# A minibinder for an Arcobacteraceae iron-molybdenum cofactor biosynthesis protein

The surface this binder covers is made of a helix, the strands beside it and nearby loops. Hydrophobic side chains lie where helix meets strand, charged ones line the helix, and the loops are rich in serine and threonine. It belongs to the dinitrogenase iron-molybdenum cofactor biosynthesis protein from Arcobacteraceae, and the sequence here may be one domain of it.

Target sequence: MIAIPLNKSSSTTISDLYGNAPYFALLNPTTGSFTVEENIGCGNGLDTAKFVKDLGVTSTIFFHMGEGVFNYLNENEIKVFSATKMYLSIEDIYRSLLENSCKIVTKHNCESLLDPGTASCACECEDRS

The starting design, a helical minibinder of 63 residues: SPVSPEAMADLRERARRVREFAARRGGMNPKVVAYKRFMAQMILNQYPGVPEERFYRLLRELL

In silico complex, binder last:
């Protein structure tokens, strides 16, 4: 089972949110069947991560995720994939899963993948001035 | 109920994508069956008035 964050129960694209995503799709990659669940932890990253763990999934996917959320999921042996793009369709995600081409996040590569808002740090014109 | 032109176009495109996926994988293996089921469910989720059998009929016609 893979958990996929959604903005609406009928969404066809991944949410760019994780902890603030109001819904998750639970997709069975073996059968192609899915259900949509309300995120009872919505509004809090760790509450969302606990909700996702309690769903019994073996993997999840995100566009934006906090490091604390990643650490919690990783420590609980949930594989974390990066969508790497905004607005990626759930169909494209599933096709990538079936082809084993999803980008896995590990402790070695997570800094560049978890927070695309690292661009906001570049926009700060930080103390390298 | 009649299927809207927009829903019908989406059904045809999804059926085409299933056929292409099947062709790349050498036919109707378990992964292709799962992908087909997923696509049908996405259609039902997006267009709850569309009969599931409509999509499967399109797939048979394309094969």
């Amino acid at each position: 089972m893979i958990a996929i964050p959604l903005n609406k129960s009928s969404s066809t694209t991944i949410s760019d949110l994780y902890g603030n995503a109001p819904y998750f799709a639970l997709l069975n990659p073996t059968t192609g069947s899915f259900t949509v669940e309300e995120n009872i932890g919505c509004g809090n990253g760790l509450d969302t991560a606990k909700f996702v763990k309690d769903l019994g999934v073996t993997s999840t996917i995100f566009f934006h995720m906090g490091e604390g959320v990643f650490n919690y999921l990783n420590e609980n042996e949930i594989k974390v994939f990066s969508a790497t793009k905004m607005y990626l369709s759930i169909e494209d995600i599933y096709r990538s899963l079936l082809e084993n081409s999803c980008k896995i996040v590990t402790k070695h590569n997570c800094e560049s993948l978890l927070d695309p808002g690292t661009a906001s740090c570049a926009c700060e014109c930080e103390d390298r001035s | 109920s009649p299927v809207s032109p927009e829903a019908m176009a989406d059904l045809r495109e999804r059926a085409r994508r299933v056929r292409e996926f099947a062709a790349r994988r050498g036919g109707m293996n378990p992964k292709v069956v799962a992908y087909k089921r997923f696509m049908a469910q996405m259609i039902l989720n997006q267009y709850p008035g569309v009969p599931e059998e409509r999509f499967y009929r399109l797939l048979r016609e394309l094969l």

The binder's first helix sets R14, R17, F21 and R24 against the target helix that carries E91, R95, L98 and E99. Its second helix runs from target L98, across Y94 and the strand residue F34, to the loop from S9 to T12.

All structures and effects on binding here come from computational prediction, not from laboratory measurement. Each mutant is made from the best design so far, the template, and compared with it.

## V18I/R25Q/Q41R

One would expect the V18I/R25Q/Q41R mutant to bind more tightly than the starting design. Binder position 18 has no stable contact before or after, and position 25 only grazes target E99. Binder R41 still rests on target F34 but gives up the glutamine's backbone hydrogen bond and its contact with S33, while binder N45 and Q46 also lose contacts. None of this explains the gain. All three substitutions enter the template.

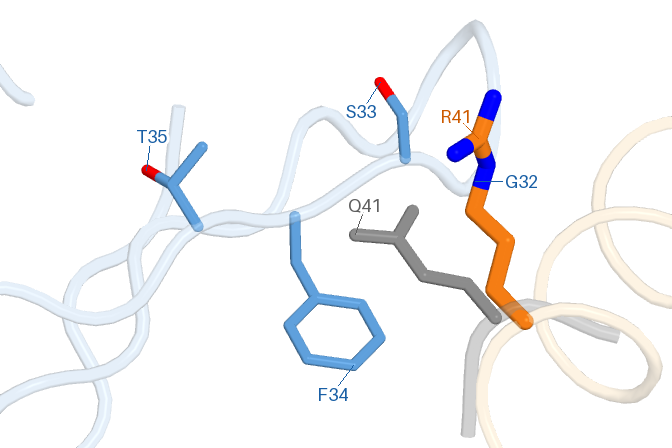
Q41R beside target G32, S33, F34 and T35, with the old side chain gray, the new one orange and target residues blue. Each close-up shows one of several predicted models, with close polar atoms joined by dashes; the text counts only contacts that most of the models share.

## R24G/A34W/F38Y

If I had to sum up the prediction for R24G/A34W/F38Y, it would be much worse. The mutant cannot be placed reliably on the target. Glycine removes the salt bridge to target E99, tryptophan adds bulk against target T31, and tyrosine brings a hydroxyl to a largely hydrophobic site. Any of these could be responsible.

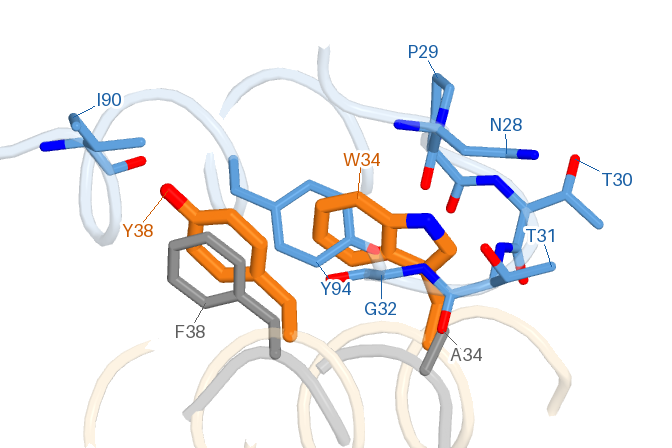
F38Y and A34W laid onto the template's pose, near target T31, G32, I90 and Y94.

## R41K

For R41K, the predicted consequence is that binding holds. Lysine lies against target F34 as arginine does, which suggests that either long, positively charged side chain serves here. The template keeps arginine.

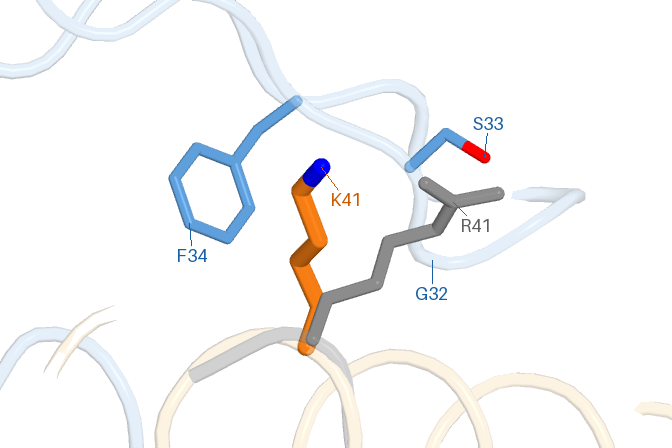
R41K beside target G32, S33 and F34.

## R24E/Q25H/A34Q

Introduced into this binder, R24E/Q25H/A34Q is a large setback for predicted binding, and no dependable complex emerges. Glutamate would face target E99 with a like charge where arginine forms a salt bridge, and glutamine may crowd target T31. Their effects cannot be separated from that of the histidine at the rim.

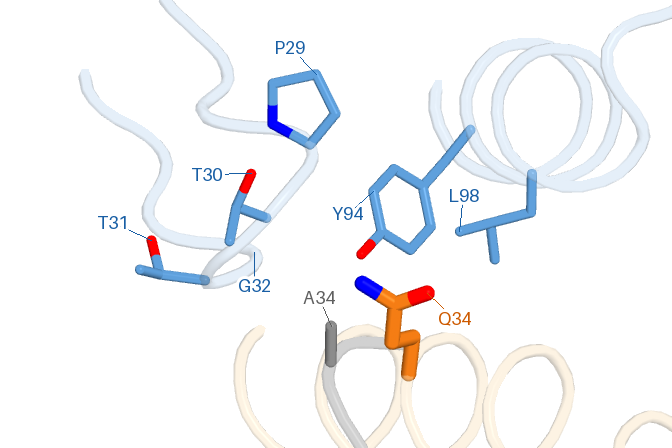
A34Q near target P29 to G32, Y94 and L98.

## Q25R

Predicted affinity after Q25R stands below that of the template. Both side chains merely brush target E99, so the contacts offer no explanation. Because this restores the starting residue, it does suggest that R25Q contributes to the first mutant's gain. Glutamine stays.

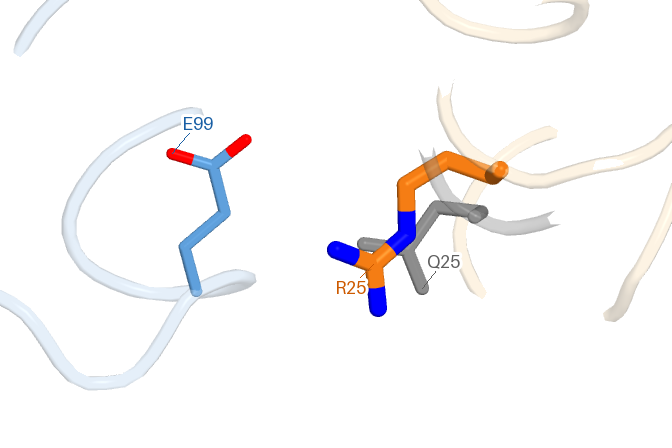
Q25R near target E99.

## R17N/F38R

One would expect R17N/F38R to bind far more weakly than the template, and its position on the target is uncertain. Asparagine cannot keep the salt bridge from binder R17 to target E91. Arginine at position 38 would put a charge among target L27, F34, I90 and Y94, where shedding its water is probably costly.

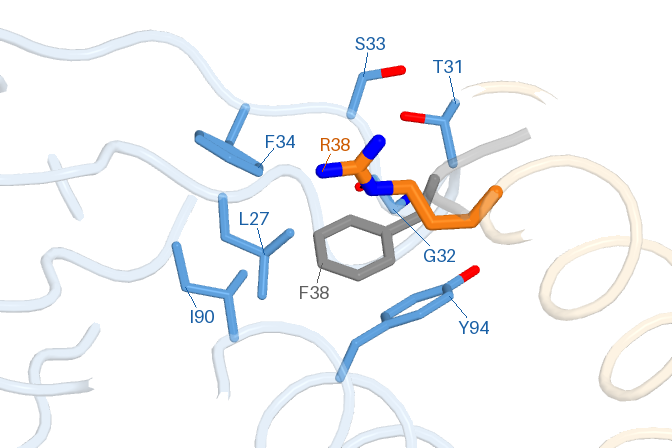
F38R among target L27, F34, I90 and Y94.

## A34M

In a word, the prediction for A34M is worse. The binder's alanine sits against target T31, whereas methionine reaches to T30 and L98, and neighbouring binder Y35 loses its packing on target Y94. My reading is that a small side chain lets the second helix settle close to this loop.

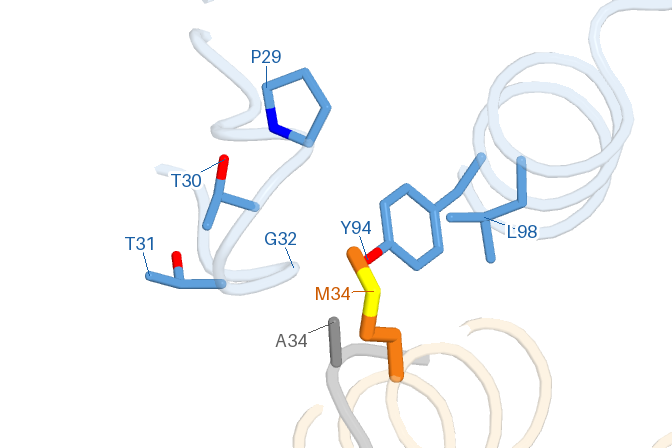
A34M near target T30, T31, Y94 and L98.

## M42A

With M42A, the modelled consequence is that binding worsens. Methionine spans target T12 and F34, and alanine makes no lasting contact with either. The likely cost is lost nonpolar packing between loop and strand, so methionine stays.

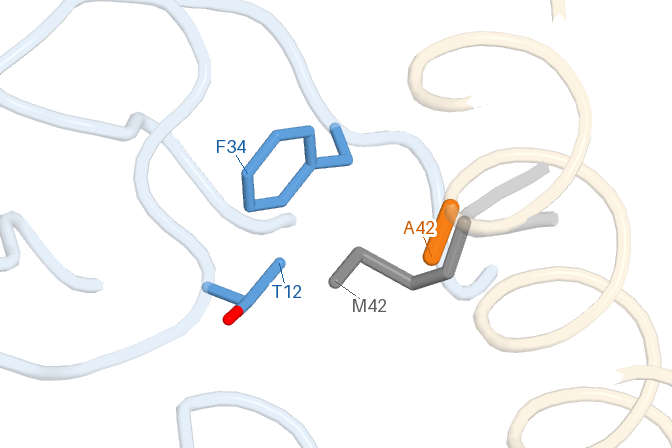
M42A opposite target T12 and F34.

## N45Y

Introduced into the template, N45Y is a predicted improvement for binding. Asparagine hardly reaches target F34. Tyrosine lies along the target loop from S9 to T12, meets F34 and V36, and hydrogen bonds to the backbone of S9 and S11. A broad ring with a polar tip seems well suited to hydrophobic side chains bordered by exposed backbone. Binder R41 also gains a hydrogen bond to the backbone of target F34, and binder Q46 returns to target T12. The substitution is carried forward.

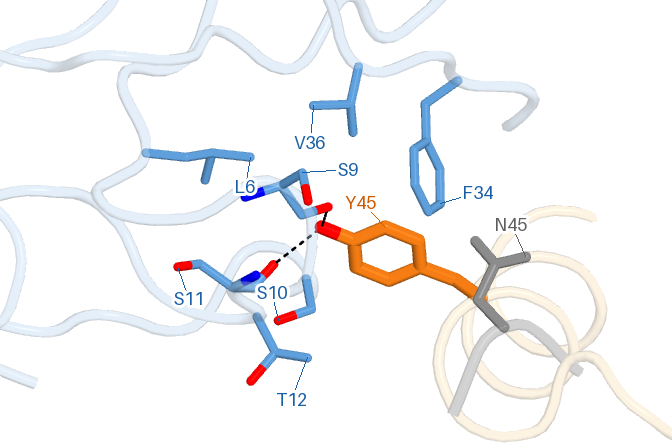
N45Y beside target S9 to T12, F34 and V36.

## A34P

Computed affinity after A34P falls below the template's. Proline touches target T31 just as alanine does, so the contacts do not account for the drop. Proline lacks a backbone amide hydrogen and may disturb the binder's second helix.

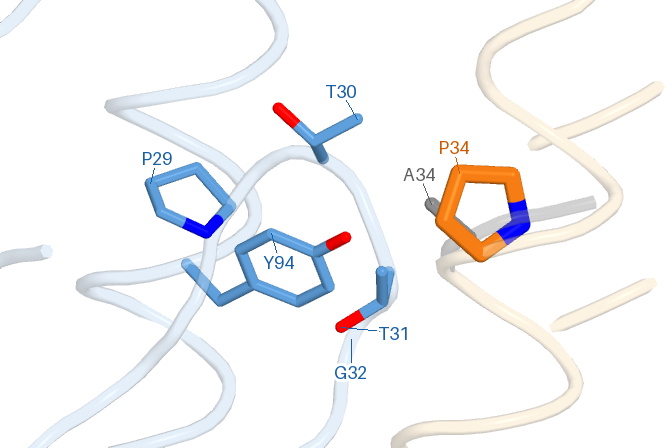
A34P near target P29 to G32 and Y94.

## R17Y/F38L/Y45R

One would expect R17Y/F38L/Y45R to bind much more weakly than the template. No trustworthy binding mode is found. The mutant gives up the charge that pairs with target E91, the ring against target I90 and Y94, and the tyrosine along the serine-rich loop, so the blame cannot be assigned.

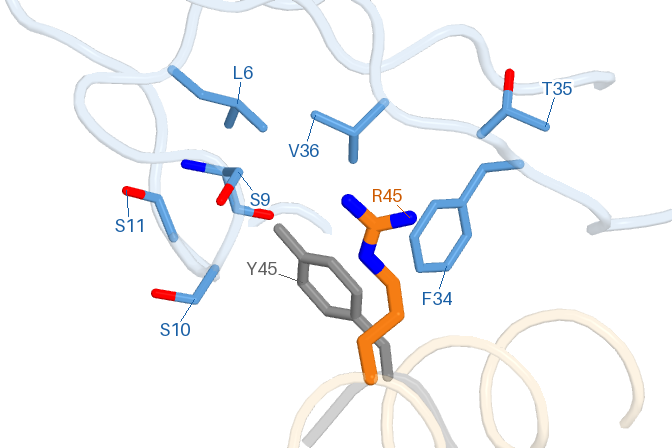
Y45R laid onto the template's pose, near target S9, S10, S11, F34 and V36.

## F21R

Summed up briefly, the prediction for F21R is far worse. In the template, this phenylalanine lies over target R95, L98 and E99; with arginine, the binder has no well-defined placement. I infer that the site needs a nonpolar surface against the leucine and the aliphatic stems of its charged neighbours. Repulsion from target R95 may add to the loss.

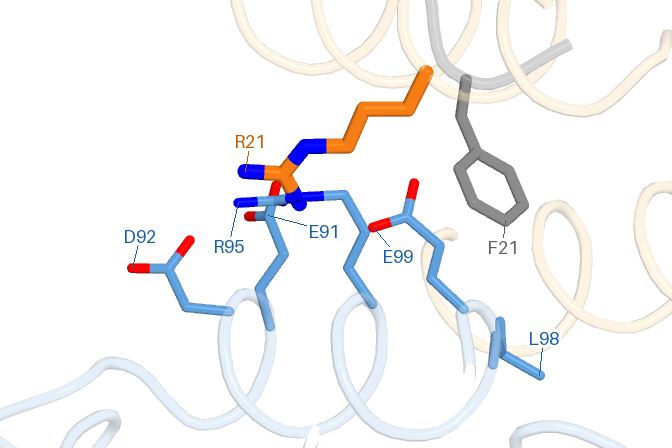
F21R laid onto the template's pose, near target R95, L98 and E99.

## R41L/M42V

For R41L/M42V, the computed consequence is weaker binding. Both new side chains still touch target F34, and leucine adds S33, but the hydrogen bond from binder position 41 to the strand disappears. Binder Y45 also loses its hold on target S9 and S10. Nonpolar contact with the strand apparently does not suffice, though neither substitution is tested alone.

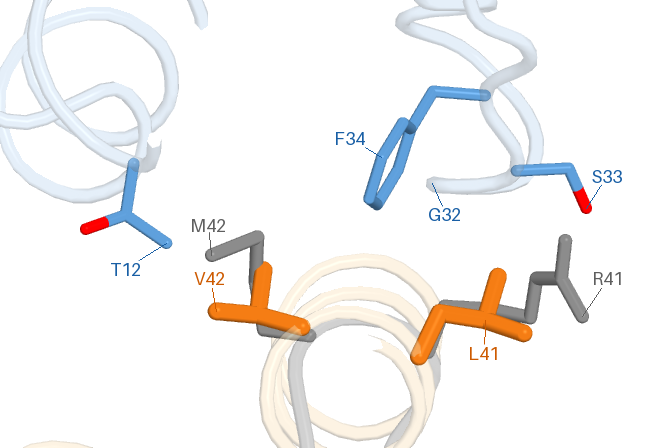
R41L and M42V beside target T12, G32, S33 and F34.

## K31H/F38Q

Brought into this binder, K31H/F38Q is a severe setback for modelled binding, leaving no reliable docked arrangement. In the template, binder K31 rests on target L98 and hydrogen bonds to its backbone, which the shorter histidine may not reach. Glutamine at 38 would offer a polar amide to mostly hydrophobic neighbours. Either or both could matter.

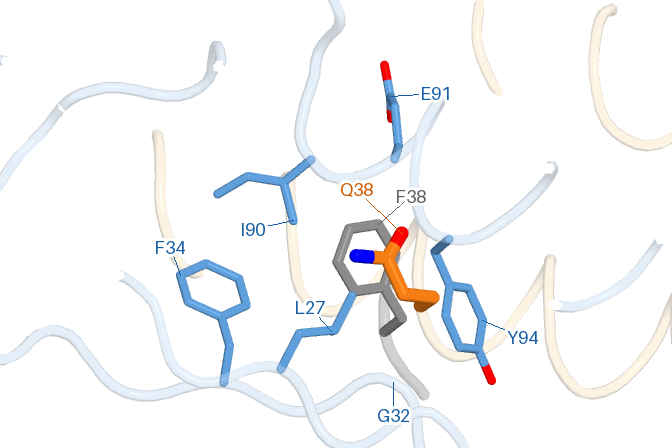
F38Q among target L27, F34, I90 and Y94.

## R41Y/Y45T

Expected affinity after R41Y/Y45T stands below that of the template. Neither new residue keeps a stable contact, so the backbone hydrogen bonds to target F34, S9 and S11 go, and binder Q46 leaves target T12. Threonine is probably too short to reach the loop, and a tyrosine one turn earlier does not replace the lost ring.

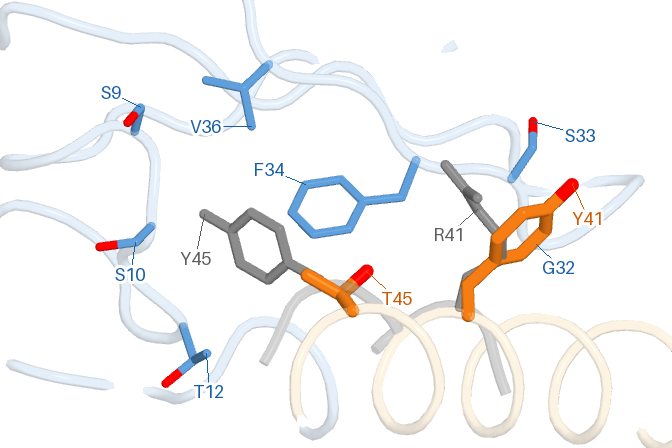
Y45T and R41Y near target S9, S10, T12, F34 and V36.

## F55Y/E61Q

One would expect F55Y/E61Q to bind more tightly than the template. Both positions are on the binder's third helix, with no persistent target contact before or after, so the interface does not explain the result. An effect on the binder's own fold or charge is possible. Both substitutions join the template.

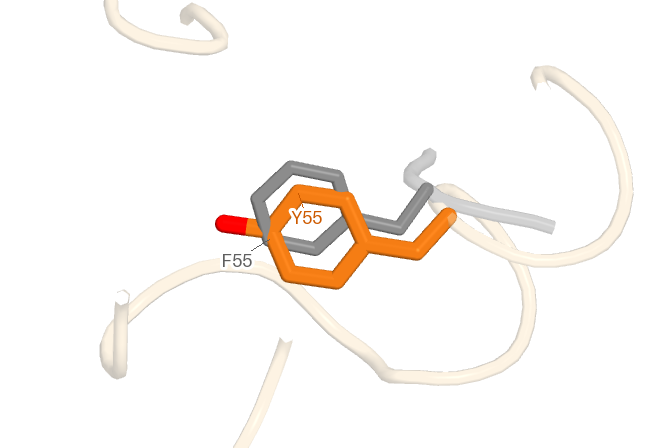
F55Y, with no target residue close enough to be drawn.

## R14F/F21E/F38L

If I had to sum up R14F/F21E/F38L, I would call its predicted binding much worse. Binder position 14 loses its salt bridge to target E91, and glutamate at 21 only skims target R95. Leucine at 38 keeps part of the ring's footprint but misses target L27 and I90. Binder M42 picks up target E91, yet binder K31 loses its hydrogen bond and Y35 its packing on target R95 and L98. The damage appears spread along the target helix.

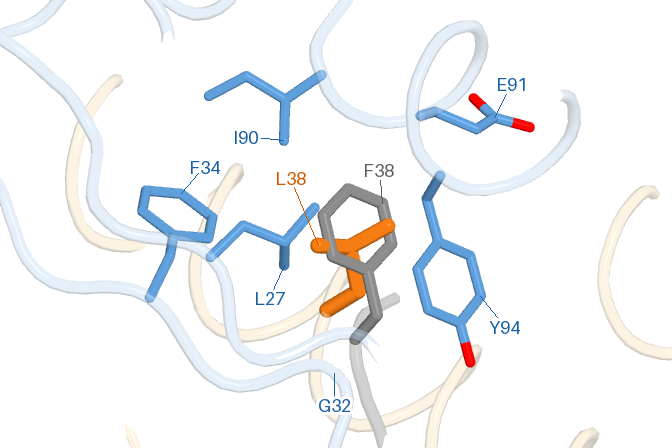
F38L among target L27, G32, F34, I90, E91 and Y94.

## F38L/R41V/M42Q

With F38L/R41V/M42Q, the predicted consequence is that binding worsens sharply, and no credible complex results. All three original side chains lie against target F34. The replacements are smaller at 38 and 41 and more polar at 42, so together they probably cover that ring poorly.

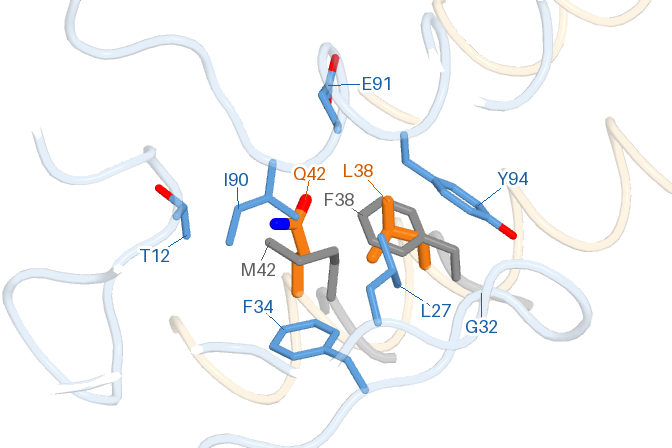
F38L and M42Q near target T12, L27, F34, I90 and Y94.

## F38V

Introduced alone, F38V is a major setback for predicted binding. Valine still meets target G32, E91 and Y94 but no longer reaches L27, F34 or I90. Binder Y35 loses its hydrogen bonds to target E91 and R95, and binder R17 its packing on E91. New contacts, including a salt bridge from binder R17 to target D92, do not compensate. This mutant isolates position 38 and suggests that the full ring is needed to bridge the target's helix and strands.

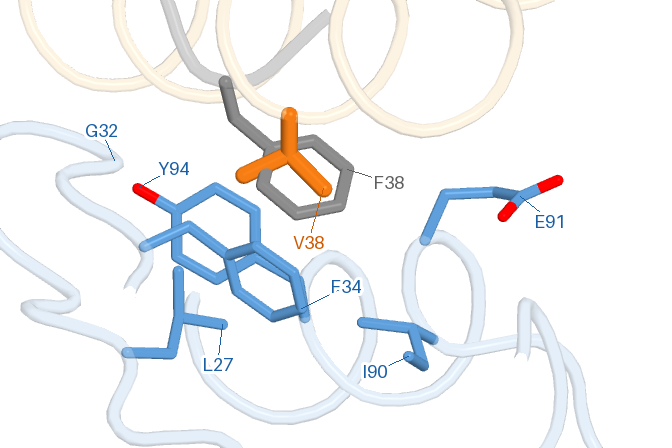
F38V among target L27, G32, F34, I90, E91 and Y94.

## The final design: V18I/R25Q/Q41R/N45Y/F55Y/E61Q

The best design overall has this sequence: SPVSPEAMADLRERARRIREFAARQGGMNPKVVAYKRFMARMILYQYPGVPEERYYRLLRQLL

It is predicted to bind far better than the starting design, and its interface is modelled with confidence.

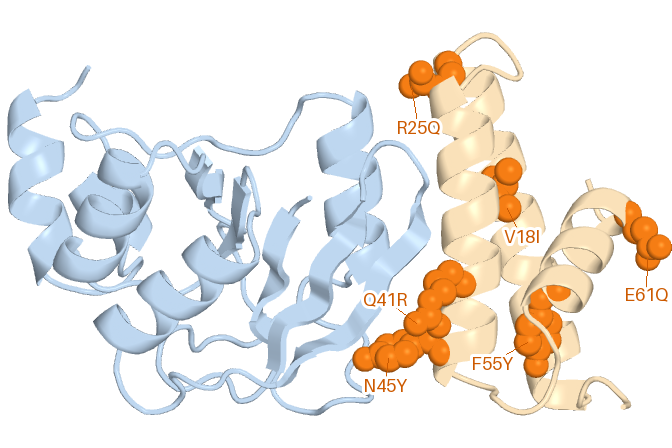
The whole final complex, with the target pale blue, the binder pale orange and side chains that differ from the start as orange spheres.

## What this target wants from a binder

The predictions favor two phenylalanine anchors: binder F38 among target L27, F34, I90 and Y94, and binder F21 against target R95 and L98. Every mutant that replaces either fares far worse, although only F38V and F21R isolate those positions. They also favor tyrosine at binder position 45, where it combines packing with hydrogen bonds to the target's loop backbone.

Along the binder's second helix, the preferred residues are a small, helix-friendly alanine at 34, a long basic side chain at 41 and a flexible, nonpolar methionine at 42. The final model also keeps salt bridges from binder R14 and R17 to target E91 and from binder R24 to target E99, with binder K31 and Y35 hydrogen bonding to the same target helix. None of these is tested alone. Binder Q25 and the Y55/Q61 pair are favored for reasons the contacts do not reveal.

The predictions argue against shrinking the anchors or making them polar, putting bulk or proline at binder position 34, and shortening the side chains at 42 and 45.